Engineer: The target is a DUF6457 domain-containing protein from Micrococcales, possibly just one domain of it. The site is a mostly helical surface, and our binder has 79 residues.

Target: MTDQHLPNLTEWLEMVAVELDLPSDVVAPGPILEMTKDVAHGIVRPGAPTSSYLVGVALGLRLAAQSEAGEDTVPAEDQLKELSEQVRDLVARTRRDAGVDTDPKD

Starting binder: PSRKEEVRELMLEKFGANLMRVVERYGGKLSPQNVALIMSFAMIGFEVFLNPDGEEEEEEWDEEDERDVDEFIEFLQNL

Predicted structure:
């Protein structure tokens, strides 16, 4: 019964992070997946790899700045969620400004 | 090598080169682990680009797919 099933994506990435000696709190595919799907469907399909790359760069620079300042109060996973949400909000705002995102109740 | 592999390789080359410029600009403050993480996020985004609806079945690119691919290639070549 136990351990008869293959891991799901989250469990797999945690196993990979352990195998590669990476901090597990920086492996959070859900926020990236949700964000990239919003960009691909809502803006332009190539935005998926480009936006995810830029979020990675932004996160990396934030973590470096925190380490240099001796600050480590915000977990990397929470920062990734924040950055991903900022991009998702931008998608929604951009669609609204372009007139392609009408009132969802109508 | 398939066209999908050619696009993936081009992405990794261009994002890698851009990332090296970022590392140089910020005095090497990005750790090797952060560099690896950044590139892994790009790979995740590329998988969504290849299959945005999460379909289990692989399909050949149609004309709309090829336009998206051409747009991405143009972006990469100007990066």
């Amino acid at each position: 019964m136990t351990d008869q099933h293959l891991p799901n994506l989250t469990e797999w990435l945690e196993m990979v992070a352990v195998e590669l000696d990476l901090p597990s709190d920086v492996v959070a595919p859900g926020p990236i997946l949700e964000m990239t799907k919003d960009v691909a469907h809502g803006i332009v399909r190539p935005g998926a790899p480009t936006s995810s790359y830029l979020v990675g760069v932004a996160l990396g620079l934030r973590l470096a700045a925190q380490s240099e300042a001796g600050e480590d109060t915000v977990p990397a996973e929470d920062q990734l969620k924040e950055l991903s949400e900022q991009v998702r909000d931008l998608v929604a705002r951009t669609r609204r400004d372009a007139g392609v995102d009408t009132d969802p109740k109508d | 090598p398939s066209r999908k592999e050619e696009v993936r390789e081009l992405m990794l080359e261009k994002f890698g080169a851009n990332l090296m410029r970022v590392v140089e600009r910020y005095g090497g403050k990005l750790s090797p682990q952060n560099v690896a993480l950044i590139m892994s996020f790009a790979m995740i985004g590329f998988e969504v680009f290849l299959n945005p609806d999460g379909e289990e079945e692989e399909e050949e690119w149609d004309e709309e797919d090829e336009r998206d691919v051409d747009e991405f290639i143009e972006f990469l070549q100007n990066l």

How do they meet?

Analyst: The binder's three helices cover a largely nonpolar stretch including target P46, P49, Y53 and L61, with salt bridges to target R45 and E68. All structures and outcomes here are computed, not measured.

Engineer: The first step is N34L+A42Y, both in the binder's second helix. N34 grazes target G60 and L63, and A42 rests on target Y53. What is the net effect on binding?

Analyst: A large predicted loss, with no reliable pose. Tyrosine may be too bulky for alanine's space, though the mutations are not separated.

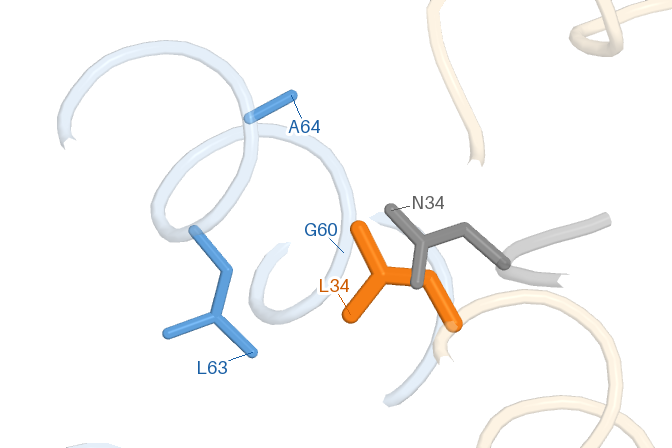
N34L near target G60, L63 and A64, with the old side chain gray, the new one orange and target residues blue. These views use one predicted model apiece and draw its polar contacts as dashes; the discussion ignores those that don't recur across predictions.

Engineer: In L19P+W61Y, first-helix L19 packs against target Y53 and hydrogen-bonds to it through the backbone, while loop residue W61 brushes target R45. Does this reduce binding?

Analyst: Yes, sharply, in the prediction. No dependable pose emerges. Proline lacks a backbone NH and may distort the helix.

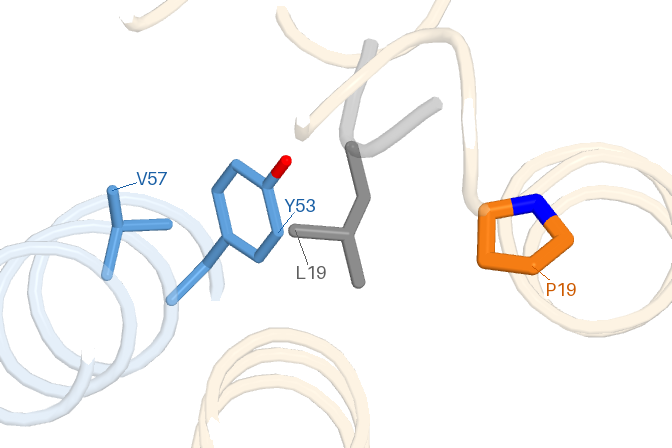
L19P, laid onto the earlier design's pose, near target Y53 and V57.

Engineer: P1S+F72L changes the free N-terminus and a third-helix ring lying against target P46, P49 and T50. Would switching improve our hit?

Analyst: Yes, a predicted improvement, so both mutations carry forward. L72 keeps the two prolines but leaves T50, and binder F41 loses a backbone hydrogen bond to target S52. Leucine may fit more comfortably, but the contacts don't explain the gain.

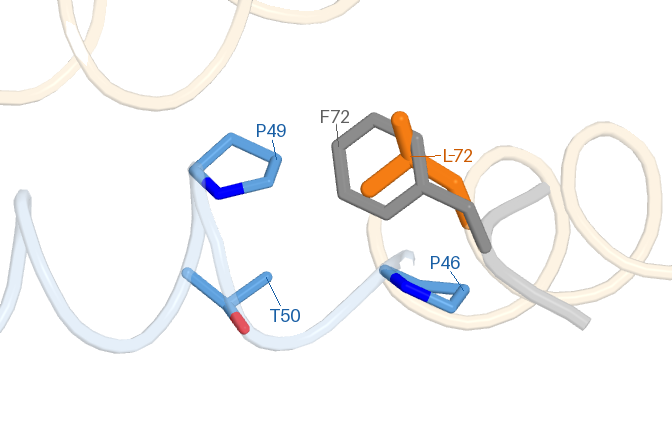
F72L beside target P46, P49 and T50.

Engineer: Take L30T+L37Q+F41E. Loop residue L30 covers target G60 and L61. In the second helix, L37 skims target V27 and L59, and F41 sits among target I32, S52, G56, L59 and L80. Would this outcompete the best design so far?

Analyst: No, it is predicted to lose badly. T30 makes no lasting contact and Q37 hardly any. E41 hydrogen-bonds to the target's G56 backbone, but a charge beside target I32 and L80 is probably costly.

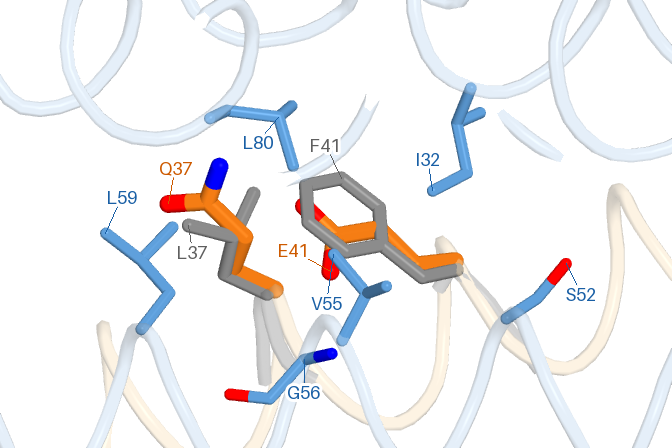
F41E and L37Q near target I32, G56, L59 and L80, with the old binder laid onto the new pose.

Engineer: Second-helix G45 lightly touches target T36, A48, P49 and S52, and L50 grazes target R45. How does G45M+L50I alter the interaction?

Analyst: It is greatly diminished in the model, which finds no convincing pose. The glycine may mark an approach too close for a long side chain.

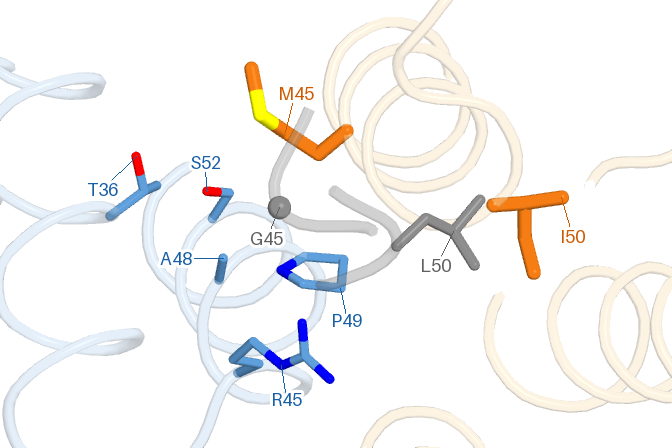
G45M and L50I near target T36, R45, A48, P49 and S52.

Engineer: Next is Y26E+N34S+L72G. First-helix Y26 touches target L61, N34 now meets target L63, and L72 covers target P46 and P49. What is the net effect?

Analyst: A large computed loss. E26 still reaches L61, but S34 and G72 scarcely touch the target, and binder F15 and L19 lose their backbone hydrogen bonds to target Y53. Glycine probably leaves a gap and loosens the third helix.

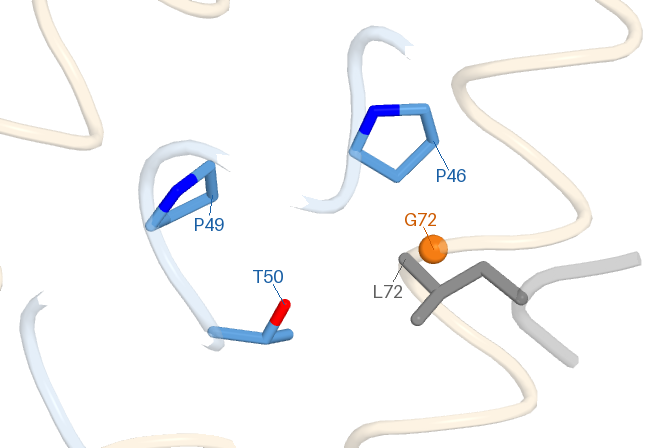
L72G near target P46, P49 and T50.

Engineer: F15L+G45F+V48Y alters that closely placed G45, along with F15, on target P49, T50 and Y53, and V48, on target T36, K37 and A48. Does it reduce binding?

Analyst: Yes, the predicted drop is steep, and the pose is uncertain. Two new rings may crowd the second helix, and both enlargements of G45 now accompany a lost pose.

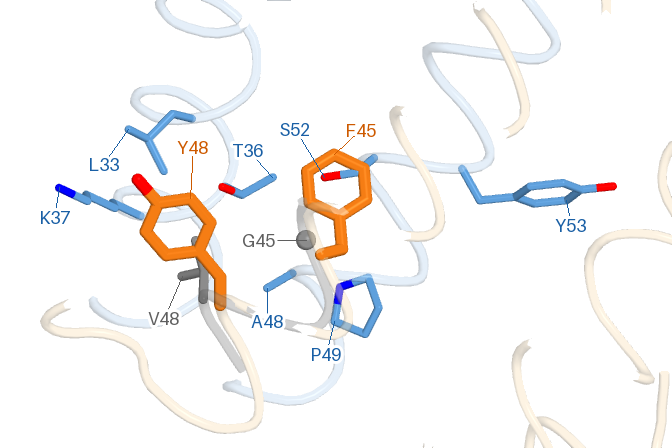
G45F and V48Y, laid onto the earlier design's pose, near target T36, K37, A48, P49 and S52.

Engineer: N34 packs against target L63, and third-helix D65 forms a salt bridge with target R45. Would N34P+D65Y be an improvement?

Analyst: No, a major predicted setback. P34 only brushes target L22 and G60, and Y65 leans on R45 without pairing charges. The lost salt bridge, a strained helix or both could be responsible.

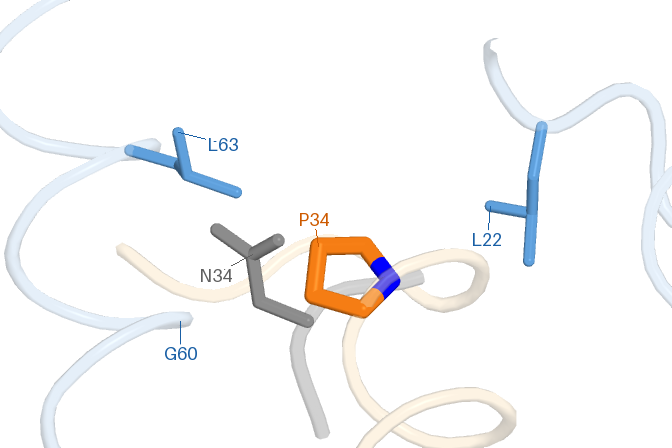
N34P near target L22, G60 and L63.

Engineer: In N18H+N34L+F41L, first-helix N18 packs against and hydrogen-bonds to target Y53, N34 meets target L63, and F41 fills the pocket by target I32 and L80. Would it outcompete the best design so far?

Analyst: Plausibly not; they are predicted to be evenly matched, so nothing is kept. H18 and L34 preserve those contacts. L41 packs against only I32 and L80 but restores the backbone bond to target S52. N34L is tolerated here, which casts suspicion on A42Y in the first step.

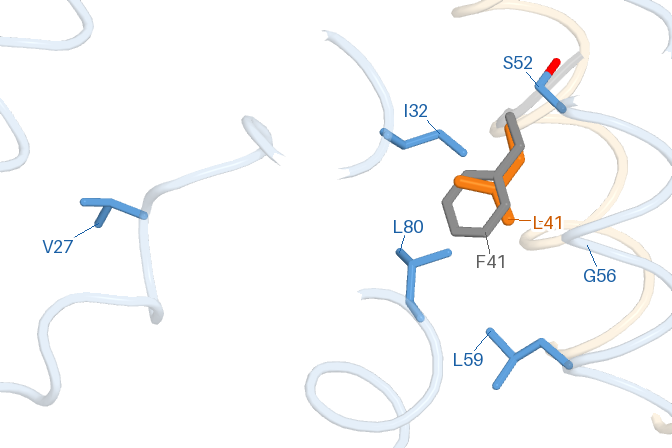
F41L among target V27, I32, S52, G56, L59 and L80.

Engineer: L30 lies on target G60 and L61. Loop residue P52 rests on target R45, its backbone hydrogen-bonded to target H41. How does L30S+P52R alter the interaction?

Analyst: The modelled interaction is much weaker. S30 loses hold, and R52 gives up the H41 bond while bringing a positive charge near R45, which probably repels it.

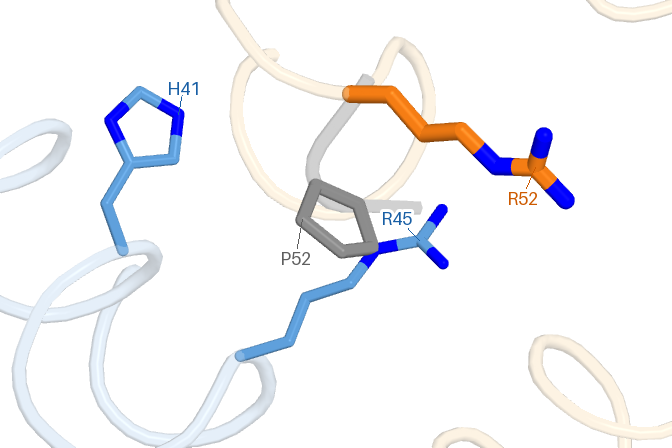
P52R near target H41 and R45.

Engineer: N18H+Y26N+N34L changes residues touching target Y53, L61 and L63, respectively. What is the net effect?

Analyst: A predicted gain, making this the best design so far. H18 and N26 retain their partners, while L34 covers target G60 as well as L63, a surface that should suit leucine. N18H and N34L merely tied alongside F41L, so Y26N may matter, though its contacts don't show why.

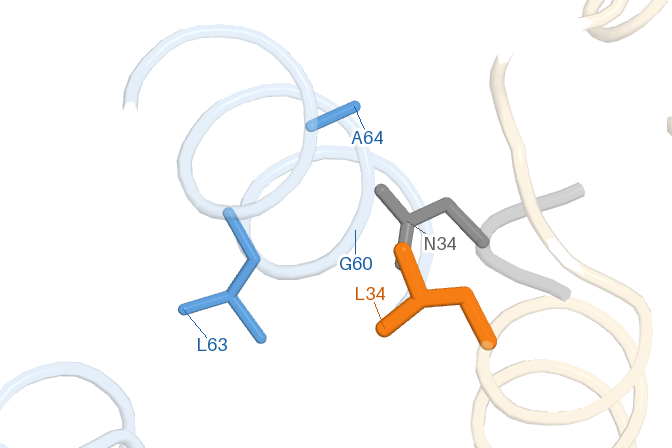
N34L beside target G60, L63 and A64.

Engineer: L19 sits on target Y53. Second-helix F49 covers target R45, P46 and P49, with a backbone hydrogen bond to R45. Does L19I+F49P reduce binding?

Analyst: Yes, heavily, by prediction. I19 keeps its backbone bond to Y53 but not the packing. The new proline shifts to target A40 and A48, losing the R45 bond, and binder P52 releases target H41. The end of the helix is probably distorted.

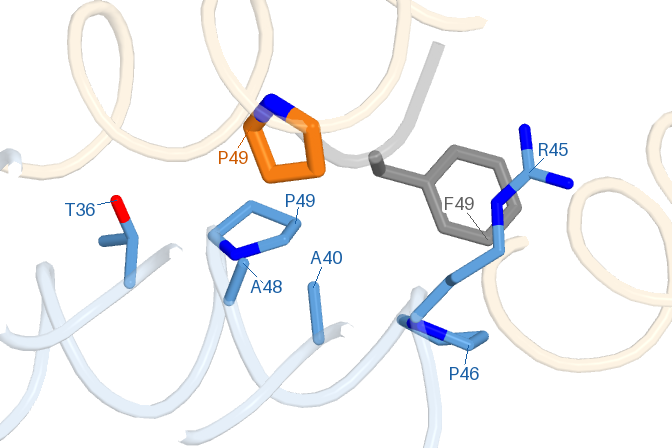
F49P near target A40, R45, P46, A48 and P49.

Engineer: First-helix V23 has no regular target contact, while F41 occupies its pocket and again has the backbone bond to target S52. Would V23N+F41L improve our hit?

Analyst: Yes, a computed improvement, and both are kept. N23 stays off the target. L41 retains that bond and packs against target I32 and L80, so a smaller nonpolar residue seems sufficient. F41L earlier featured in a tie, and neither mutation earns sole credit.

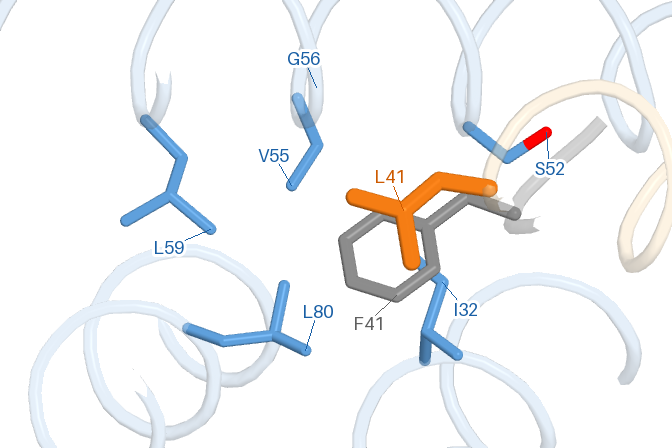
F41L among target I32, S52, G56, L59 and L80.

Engineer: E56P+W61F changes two loop residues currently clear of the target. Would it outcompete the best design so far?

Analyst: Probably not; the predictions are about level, so we keep what we have. Neither replacement engages the target, which may explain the tie.

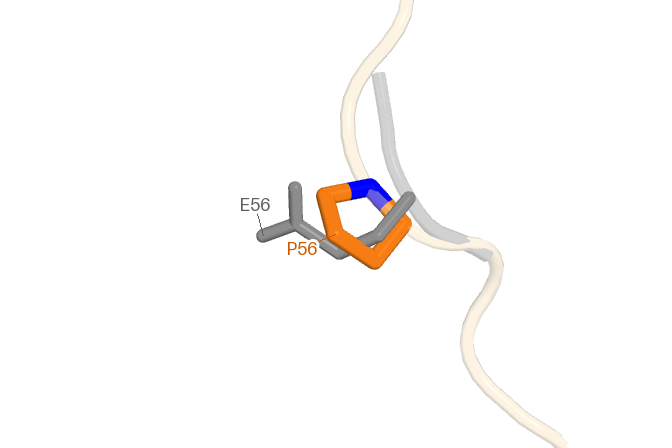
E56P, with no target residue close enough to draw.

Engineer: V35 and I73, in the second and third helices, also lack stable target contacts. How does V35K+I73V alter the interaction?

Analyst: Predicted binding is essentially unaltered, and the pair is not adopted. Both new residues stay off the interface, so the added charge probably matters little.

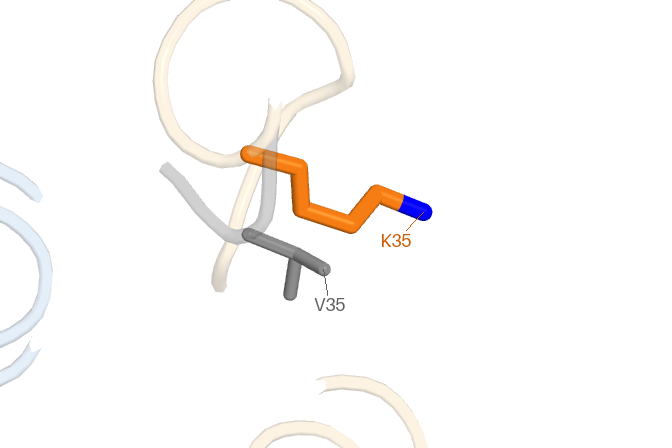
V35K, with no target residue close enough to draw.

Engineer: L30 covers target G60 and L61, and second-helix I38 lies on target Y53, G56 and V57. What is the net effect of L30E+I38F?

Analyst: A large predicted loss. E30 disengages, F38 trades Y53 for G60, and binder L34 leaves target L63 and A64. The ring may displace its neighbor, and all three polar replacements of L30 forfeit its packing.

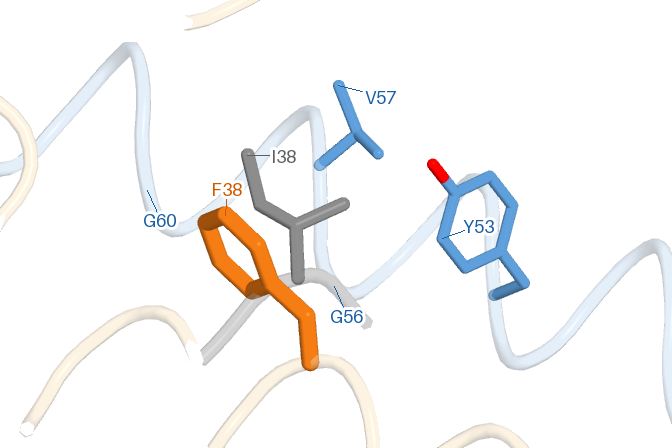
I38F near target Y53, G56, V57 and G60.

Engineer: Which design is best overall?

Analyst: The one carrying P1S+N18H+V23N+Y26N+N34L+F41L+F72L. It has a confidently modelled interface and is predicted to bind far better than the start.

Final binder: SSRKEEVRELMLEKFGAHLMRVNERNGGKLSPQLVALIMSLAMIGFEVFLNPDGEEEEEEWDEEDERDVDELIEFLQNL

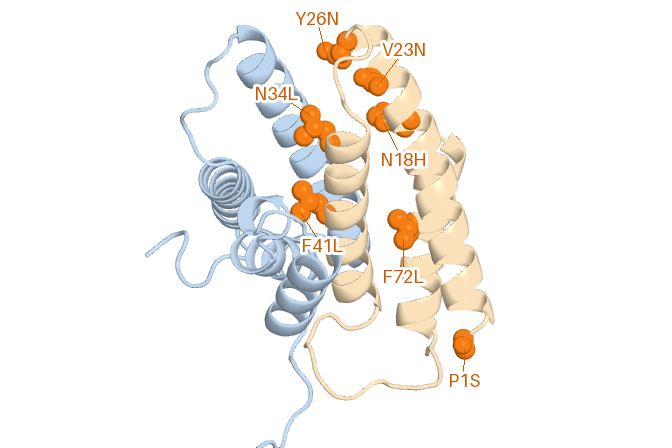
The final complex, with the target pale blue, the binder pale orange and side chains that differ from the start as orange spheres.

Engineer: What does this target want from a binder?

Analyst: With the caution that mutations always come in groups, the predictions favor medium-sized nonpolar side chains: binder L30 and L34 on the target's G60–A64 stretch, I38 on target Y53 and V57, L41 by target I32 and L80, and L72 on target P46 and P49. Binder F15, H18 and L19 surround target Y53 with packing and hydrogen bonds. Target R45 suits binder F49 and the acidic D65 and D68, while binder K29 pairs with target E68.

They also favor keeping binder A42 and G45 small. They disfavor polar residues at binder position 30, charge at 41, glycine at 72, proline at 19, 34 or 49, and positive charge near target R45.